# Fitting a minibinder to 6-carboxy-5,6,7,8-tetrahydropterin synthase

The binder covers an exposed β-strand near the target's N-terminus, along with a neighboring patch of helix and loop that mixes hydrophobic and charged side chains. The target is 6-carboxy-5,6,7,8-tetrahydropterin synthase from an Armatimonadota bacterium, possibly just one domain of it. All structures and binding effects here are computed rather than measured, and may be mistaken.

Target sequence: MYEIAIEDTFDAAHCLRDYEGSCSNLHGHTYRVRAAFRFRSLADSGLAFDFKKAKDLLKSILDHLDHKYINELSEFSIQNPSAENIARHIFDRIKDQVEQVYSVSVWETPTSCATYFEED

Starting binder, 63 residues: RRKLMPSGGEYDPEYPIVITIIDENGKRYEFRVPDDGITNEELVELMKEAEEKAKRIKAEENQ

The binder's first strand pairs with the target's exposed strand, its second strand supplies charged side chains, and a loop and helix cover the patch. Each round modifies the current lead, initially the starting design, and is compared with it. Residues are the binder's unless marked as the target's.

## 1. What happens with asparagine in place of Glu10 and glycine in place of Asp35?

Predicted affinity holds steady, and neither loop substitution is kept. Position 10 only grazes target Arg32, before and after. Asp35 forms a salt bridge with target Lys55, whereas glycine offers that lysine a backbone hydrogen bond, which may compensate.

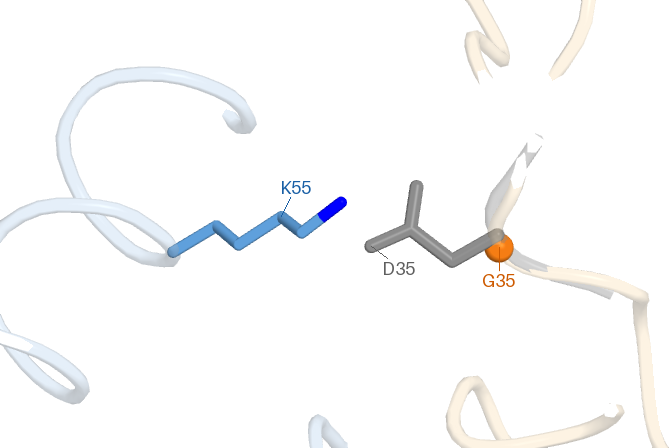
Glycine in place of Asp35 near target Lys55, with the old side chain gray, the new residue orange and the target blue. Here and below, any dashes link polar atoms that lie close in one sampled model; the description keeps to bonds found in a majority of the models.

## 2. How do leucine in place of Ile19 and isoleucine in place of Arg28 fare?

The modelled interface is about as good, so the lead stands. On the first strand, Leu19 gains contact with target Ile4. On the second, removing Arg28 sacrifices a salt bridge to target Glu3 but also removes a positive charge near target Arg34 and Arg38. These effects may cancel.

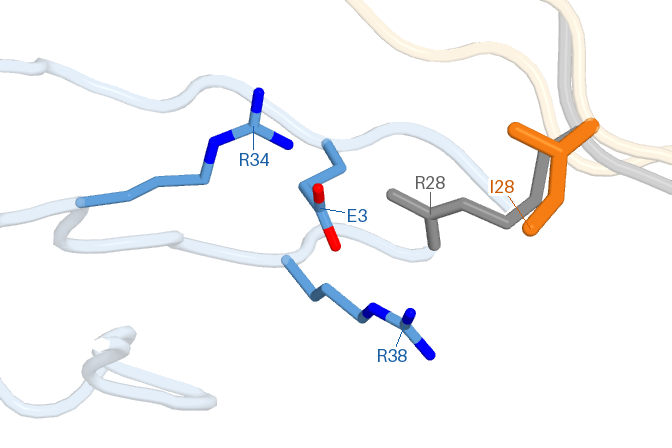
Isoleucine in place of Arg28, with target Glu3, Arg34 and Arg38.

## 3. What about tyrosine in place of Pro16 and valine in place of Ile19?

The pair is expected to hurt badly and is dropped. Pro16, just before the first strand, makes a backbone hydrogen bond with target Glu7 that tyrosine loses. The binder shifts, and Gly9 loses its bond to target Arg32. Val19 remains marginal to the interface, making the bulky tyrosine the likelier cause.

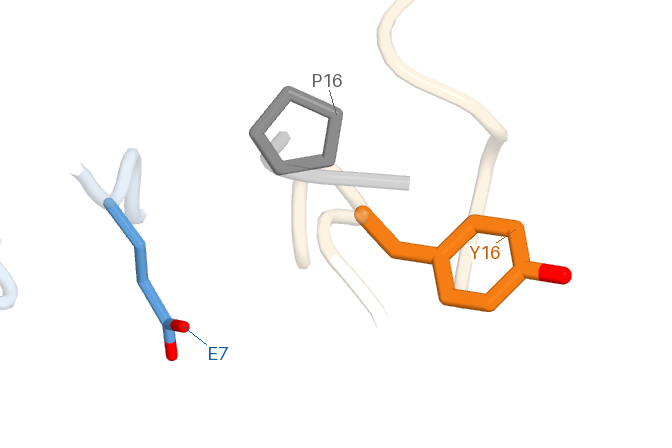
Tyrosine in place of Pro16, with target Glu7.

## 4. What follows from asparagine in place of Arg28 and tryptophan in place of Met47?

This is a poorer predicted binder, and the lead stays. Asn28 gives up the salt bridge to target Glu3. In the helix, Trp47 retains methionine's contacts with target Tyr2, Ile4 and Leu42 and reaches target Phe39, but Ile38 leaves target Phe51. Since Arg28 was replaceable in round 2, the large ring may be disturbing nearby packing.

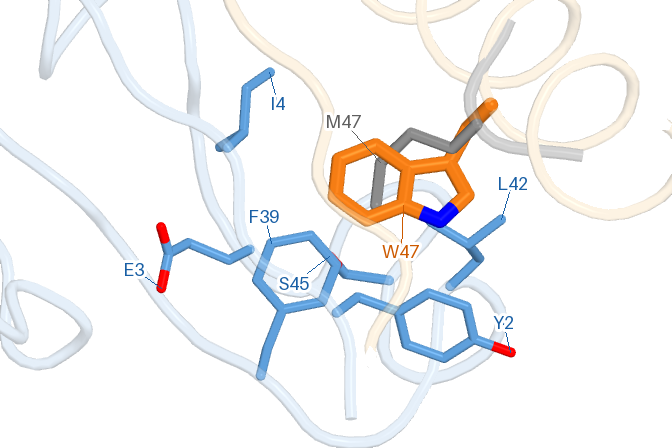
Tryptophan in place of Met47, among target Tyr2, Ile4, Phe39 and Leu42.

## 5. What do proline in place of Glu10 and alanine in place of Val18 do?

Predicted affinity barely moves, and neither is adopted. Position 10 stays peripheral. In the first strand, Ala18 preserves valine's backbone hydrogen bond with target Ala5, a bond that needs no large side chain.

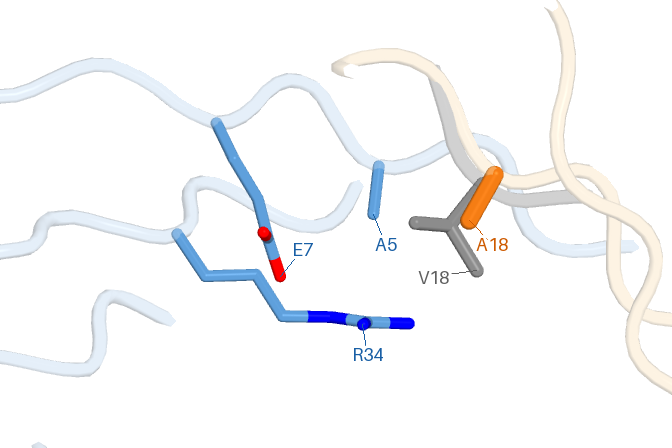
Alanine in place of Val18, with target Ala5, Glu7 and Arg34.

## 6. How do isoleucine in place of Val18 and phenylalanine in place of Ile22 perform?

The modelled interface improves, and this becomes the current lead. Both first-strand positions keep their backbone bonds and cover more surface. Ile18 rests against target Ala5, Glu7 and Arg34, while Phe22 extends beyond target Met1 to target Tyr2 and Arg38. Even charged side chains have hydrocarbon stretches to pack against.

Elsewhere, Asn40 gains hydrogen bonds to target Asp50 and the backbone of target Lys52, while Glu30 loses its salt bridge to target Arg34. Either substitution could account for the gain.

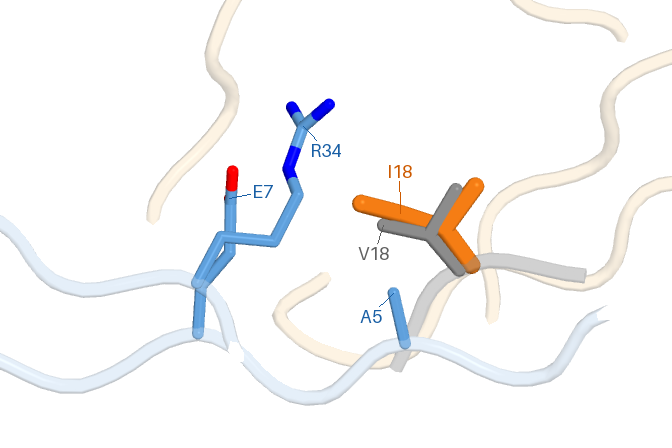
Isoleucine in place of Val18, with target Ala5, Glu7 and Arg34.

## 7. What comes of tyrosine in place of both Ile19 and Arg32?

Predicted affinity falls sharply, and both are discarded. Tyr19 reaches target Tyr2 and Ile4, but Met47 loses its own contact with that target tyrosine. On the second strand, Tyr32 finds no lasting partner to replace arginine's salt bridge with target Glu7. Crowding, the lost charge pair or both could be responsible.

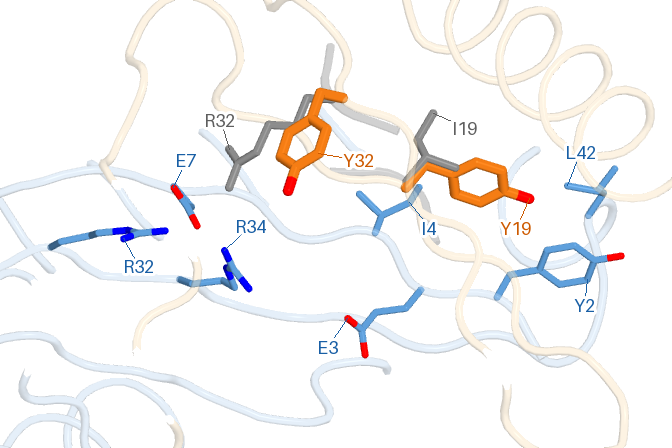
Tyrosines in place of binder Ile19 and Arg32, with target Tyr2, Ile4 and Glu7.

## 8. What changes with methionine in place of Ile19 and glycine in place of Val44?

The pair is expected to make little difference and is not retained. Met19 meets target Ile4, as leucine did, again without evident benefit. Helix position 44 merely brushes the target around its Gly46, so removing this side chain probably costs little.

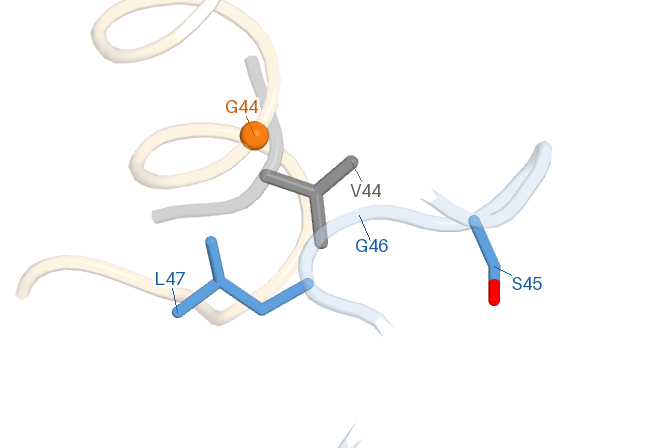
Glycine in place of Val44, with target Ser45, Gly46 and Leu47.

## 9. How about tyrosine in place of Asn40 and tryptophan in place of Leu43?

These helix substitutions are predicted to destabilize the complex greatly, so the lead stands. Tyr40 touches target Leu47 but loses asparagine's hydrogen bonds to target Asp50 and the backbone of target Phe51 and Lys52. Trp43 keeps leucine's contact with target Ile4 but not with target Phe51. Phe22 also loses its backbone bond to target Met1, suggesting that the added bulk disturbs the wider fit.

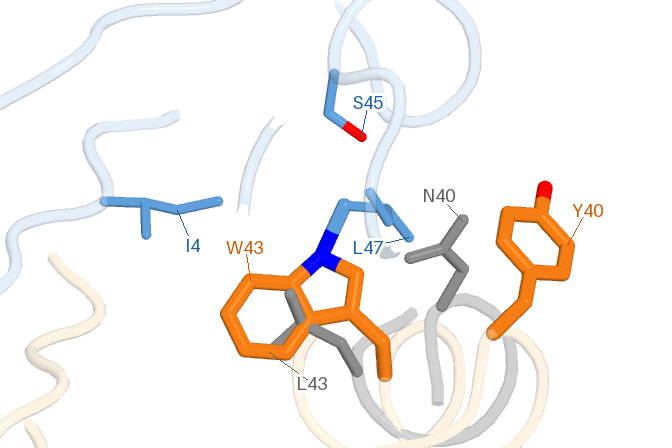
Tyrosine in place of Asn40 and tryptophan in place of Leu43, with target Ile4, Ser45 and Leu47 and the old binder overlaid on the new pose.

## 10. What is the effect of tyrosine in place of Ile18 and arginine in place of Thr20?

The modelled interface deteriorates, and neither first-strand substitution survives. Tyr18 adds hydrogen bonds to target Glu7 and Arg34. Arg20 forms a salt bridge with target Glu3, but Arg28 loses its own, and the new charge sits near target Arg34. Phe22 also leaves target Arg38. The new polar contacts apparently fail to repay these costs.

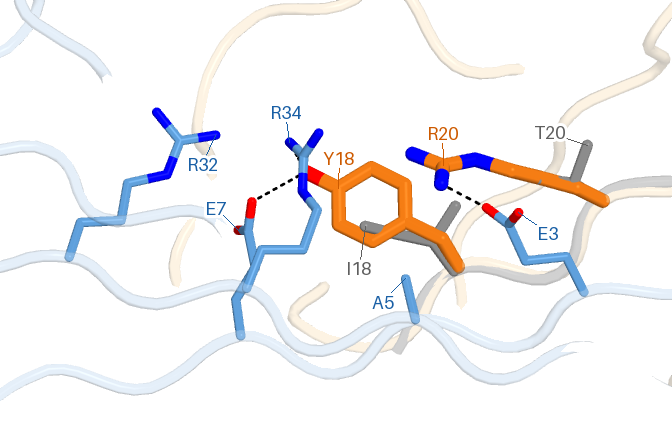
Tyrosine in place of Ile18 and arginine in place of Thr20, with target Glu3, Glu7 and Arg34.

## 11. Where do glutamate in place of Arg28 and proline in place of Leu43 take the design?

Predicted affinity falls, and both are set aside. Glu28 loses the salt bridge to target Glu3 and finds no substitute. Pro43 only skims target Ile4 and Phe51, which leucine packs against. Proline also lacks the backbone NH used in helical hydrogen bonding, so it may distort the helix.

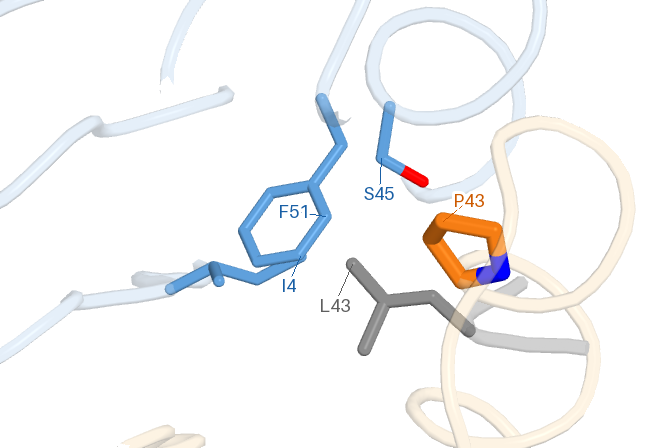
Proline in place of Leu43, with target Ile4, Ser45 and Phe51.

## 12. What results from methionine in place of both Ile18 and Asp35?

The result is a poorer predicted binder, leaving the lead unchanged. Met18 keeps the backbone bond but loses isoleucine's packing on target Ala5, Glu7 and Arg34. Met35 still touches target Lys55, but with neither aspartate's salt bridge nor the hydrogen bond glycine made. Either loss could contribute.

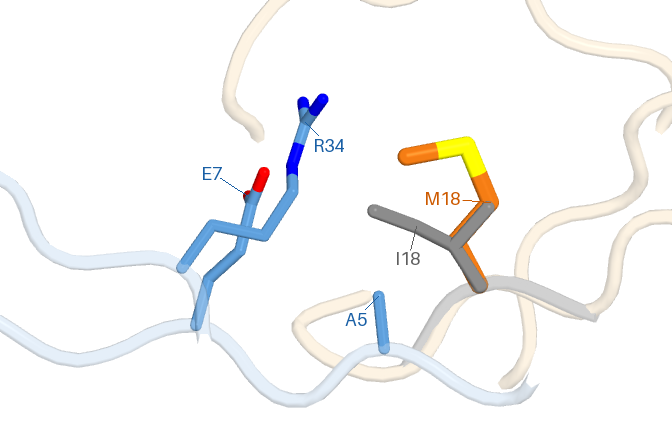
Methionine in place of Ile18, with target Ala5, Glu7 and Arg34.

## 13. How do asparagine in place of Pro16 and methionine in place of Ile38 compare?

The modelled interface is essentially level, and neither loop substitution is kept. Unlike tyrosine, Asn16 preserves the backbone bond with target Glu7, and it adds another hydrogen bond there. Met38 takes over isoleucine's hydrophobic contact with target Phe51. Both seem adequate stand-ins.

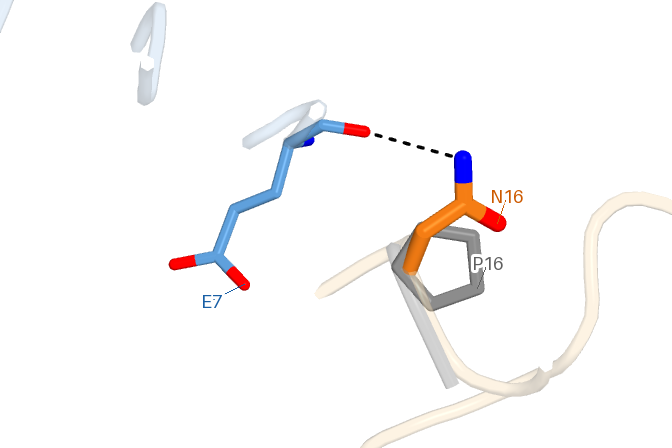
Asparagine in place of Pro16, with target Glu7.

## 14. What happens with valine in place of Ile18 and lysine in place of Pro34?

Predicted affinity is about the same, so the lead remains. Val18 gives up isoleucine's side-chain packing, while Glu30 regains its salt bridge with target Arg34. Loop position 34 has no lasting target contact either way. This hints that Phe22 supplies much of the gain in round 6, though the lysine prevents a clean comparison.

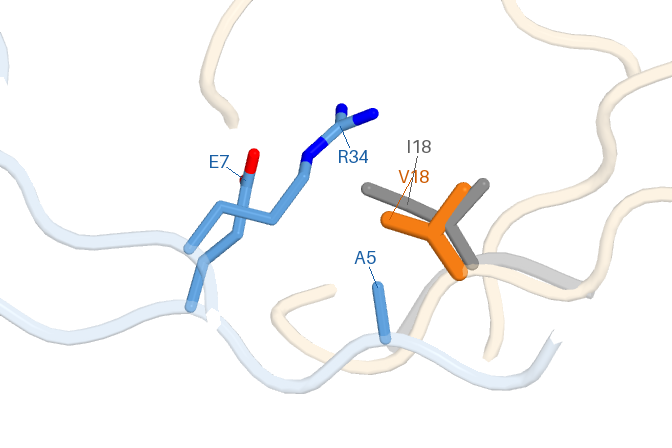
Valine in place of Ile18, with target Ala5, Glu7 and Arg34.

## 15. What do asparagine in place of Ser7 and leucine in place of Ile38 bring?

The pair is expected to help, and both enter the current lead. Loop position 7 stays clear of the target, and Leu38 lies against target Phe51 just as isoleucine does. Leucine's different branching may suit the ring better, but the contacts do not explain the gain.

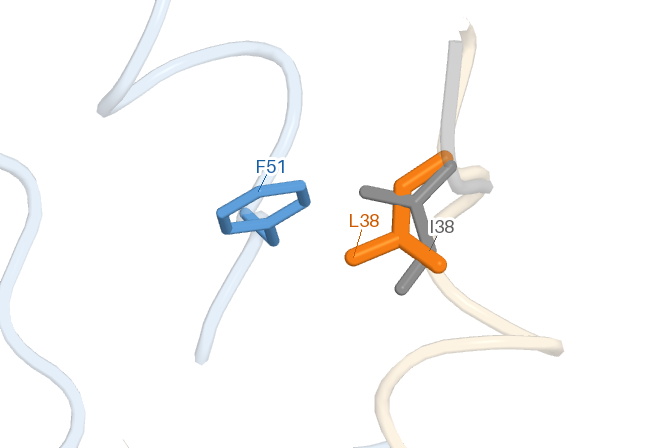
Leucine in place of Ile38, with target Phe51.

## 16. What about phenylalanine in place of Asp35 and lysine in place of Leu38?

The modelled interface deteriorates severely, and both are rejected. Phe35 touches target Phe51 and Lys55 but cannot form aspartate's salt bridge. Lys38 loses leucine's contact with target Phe51, and Asn40 lets go of target Asp50. A charged residue probably suits this hydrophobic spot poorly, although the loss at position 35 may share the blame.

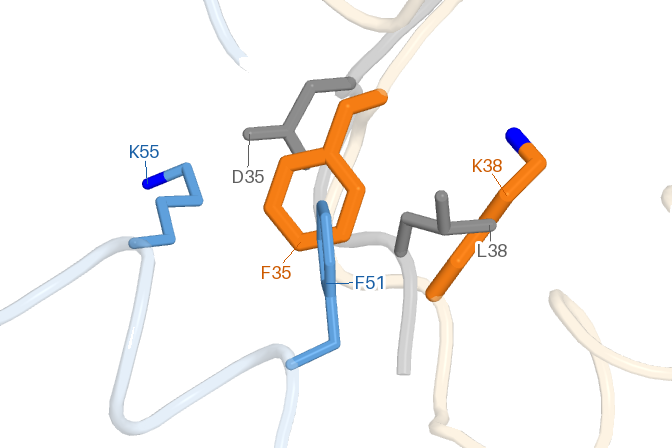
Phenylalanine in place of Asp35 and lysine in place of Leu38, with target Phe51 and Lys55.

## 17. How do glycine in place of Pro34 and aspartate in place of Glu51 fare?

Predicted affinity rises, and both are carried forward. In the helix, the shorter Asp51 loses glutamate's hydrogen bond to target Tyr2 but still packs against it and now meets target Leu42. Gly34, like proline, makes no lasting target contact, though it may let its loop relax. Their separate contributions are unknown.

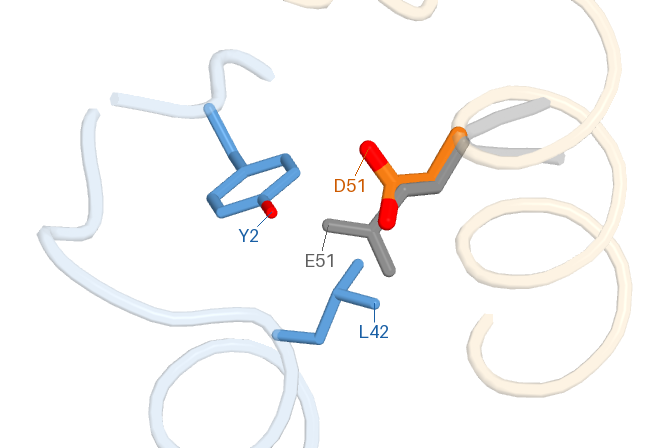
Aspartate in place of Glu51, with target Tyr2 and Leu42.

## What this target wants from a binder

The best design comes from round 17 and is a far better predicted binder than the start, with a confidently modelled interface. It carries Asn7, Ile18, Phe22, Gly34, Leu38 and Asp51.

Final binder: RRKLMPNGGEYDPEYPIIITIFDENGKRYEFRVGDDGLTNEELVELMKEADEKAKRIKAEENQ

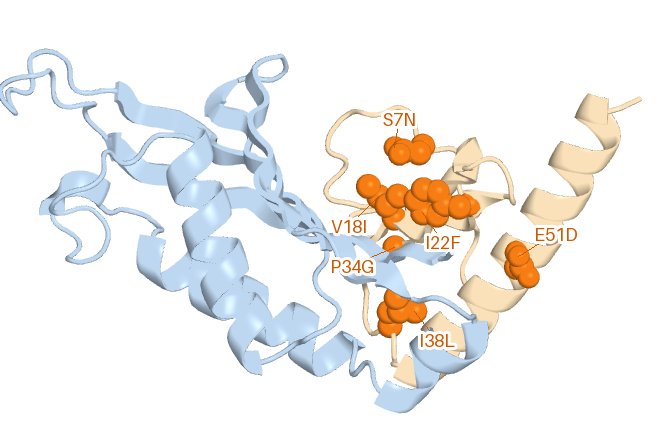
The final complex, with the target pale blue, the binder pale orange and side chains that differ from the start as orange spheres.

The predictions favor unbroken backbone pairing of binder positions 16, 18, 20 and 22 with target Glu7, Ala5, Glu3 and Met1. Proline or asparagine suits position 16, isoleucine or valine suits 18, and phenylalanine appears useful at 22.

They also favor moderately sized hydrophobic residues over the patch: Leu38 and Leu43 against target Phe51, and Met47 against target Tyr2, Ile4 and Leu42, with the short Asp51 nearby. Polar partners worth keeping are Asn40 for the region around target Asp50, binder Arg32 for target Glu7, and aspartate or another hydrogen-bond acceptor at 35 for target Lys55. Arg28 appears more negotiable.

Designs with large aromatics at 16, 18, 19, 32, 35, 40, 43 or 47 score as poorer predicted binders, as do those with arginine at 20, lysine at 38 or proline at 43. Because every substitution comes with a partner, these are cautions rather than individual verdicts. Overall, the predictions favor modest reshaping that preserves the existing fit, and avoiding added bulk that displaces neighboring contacts.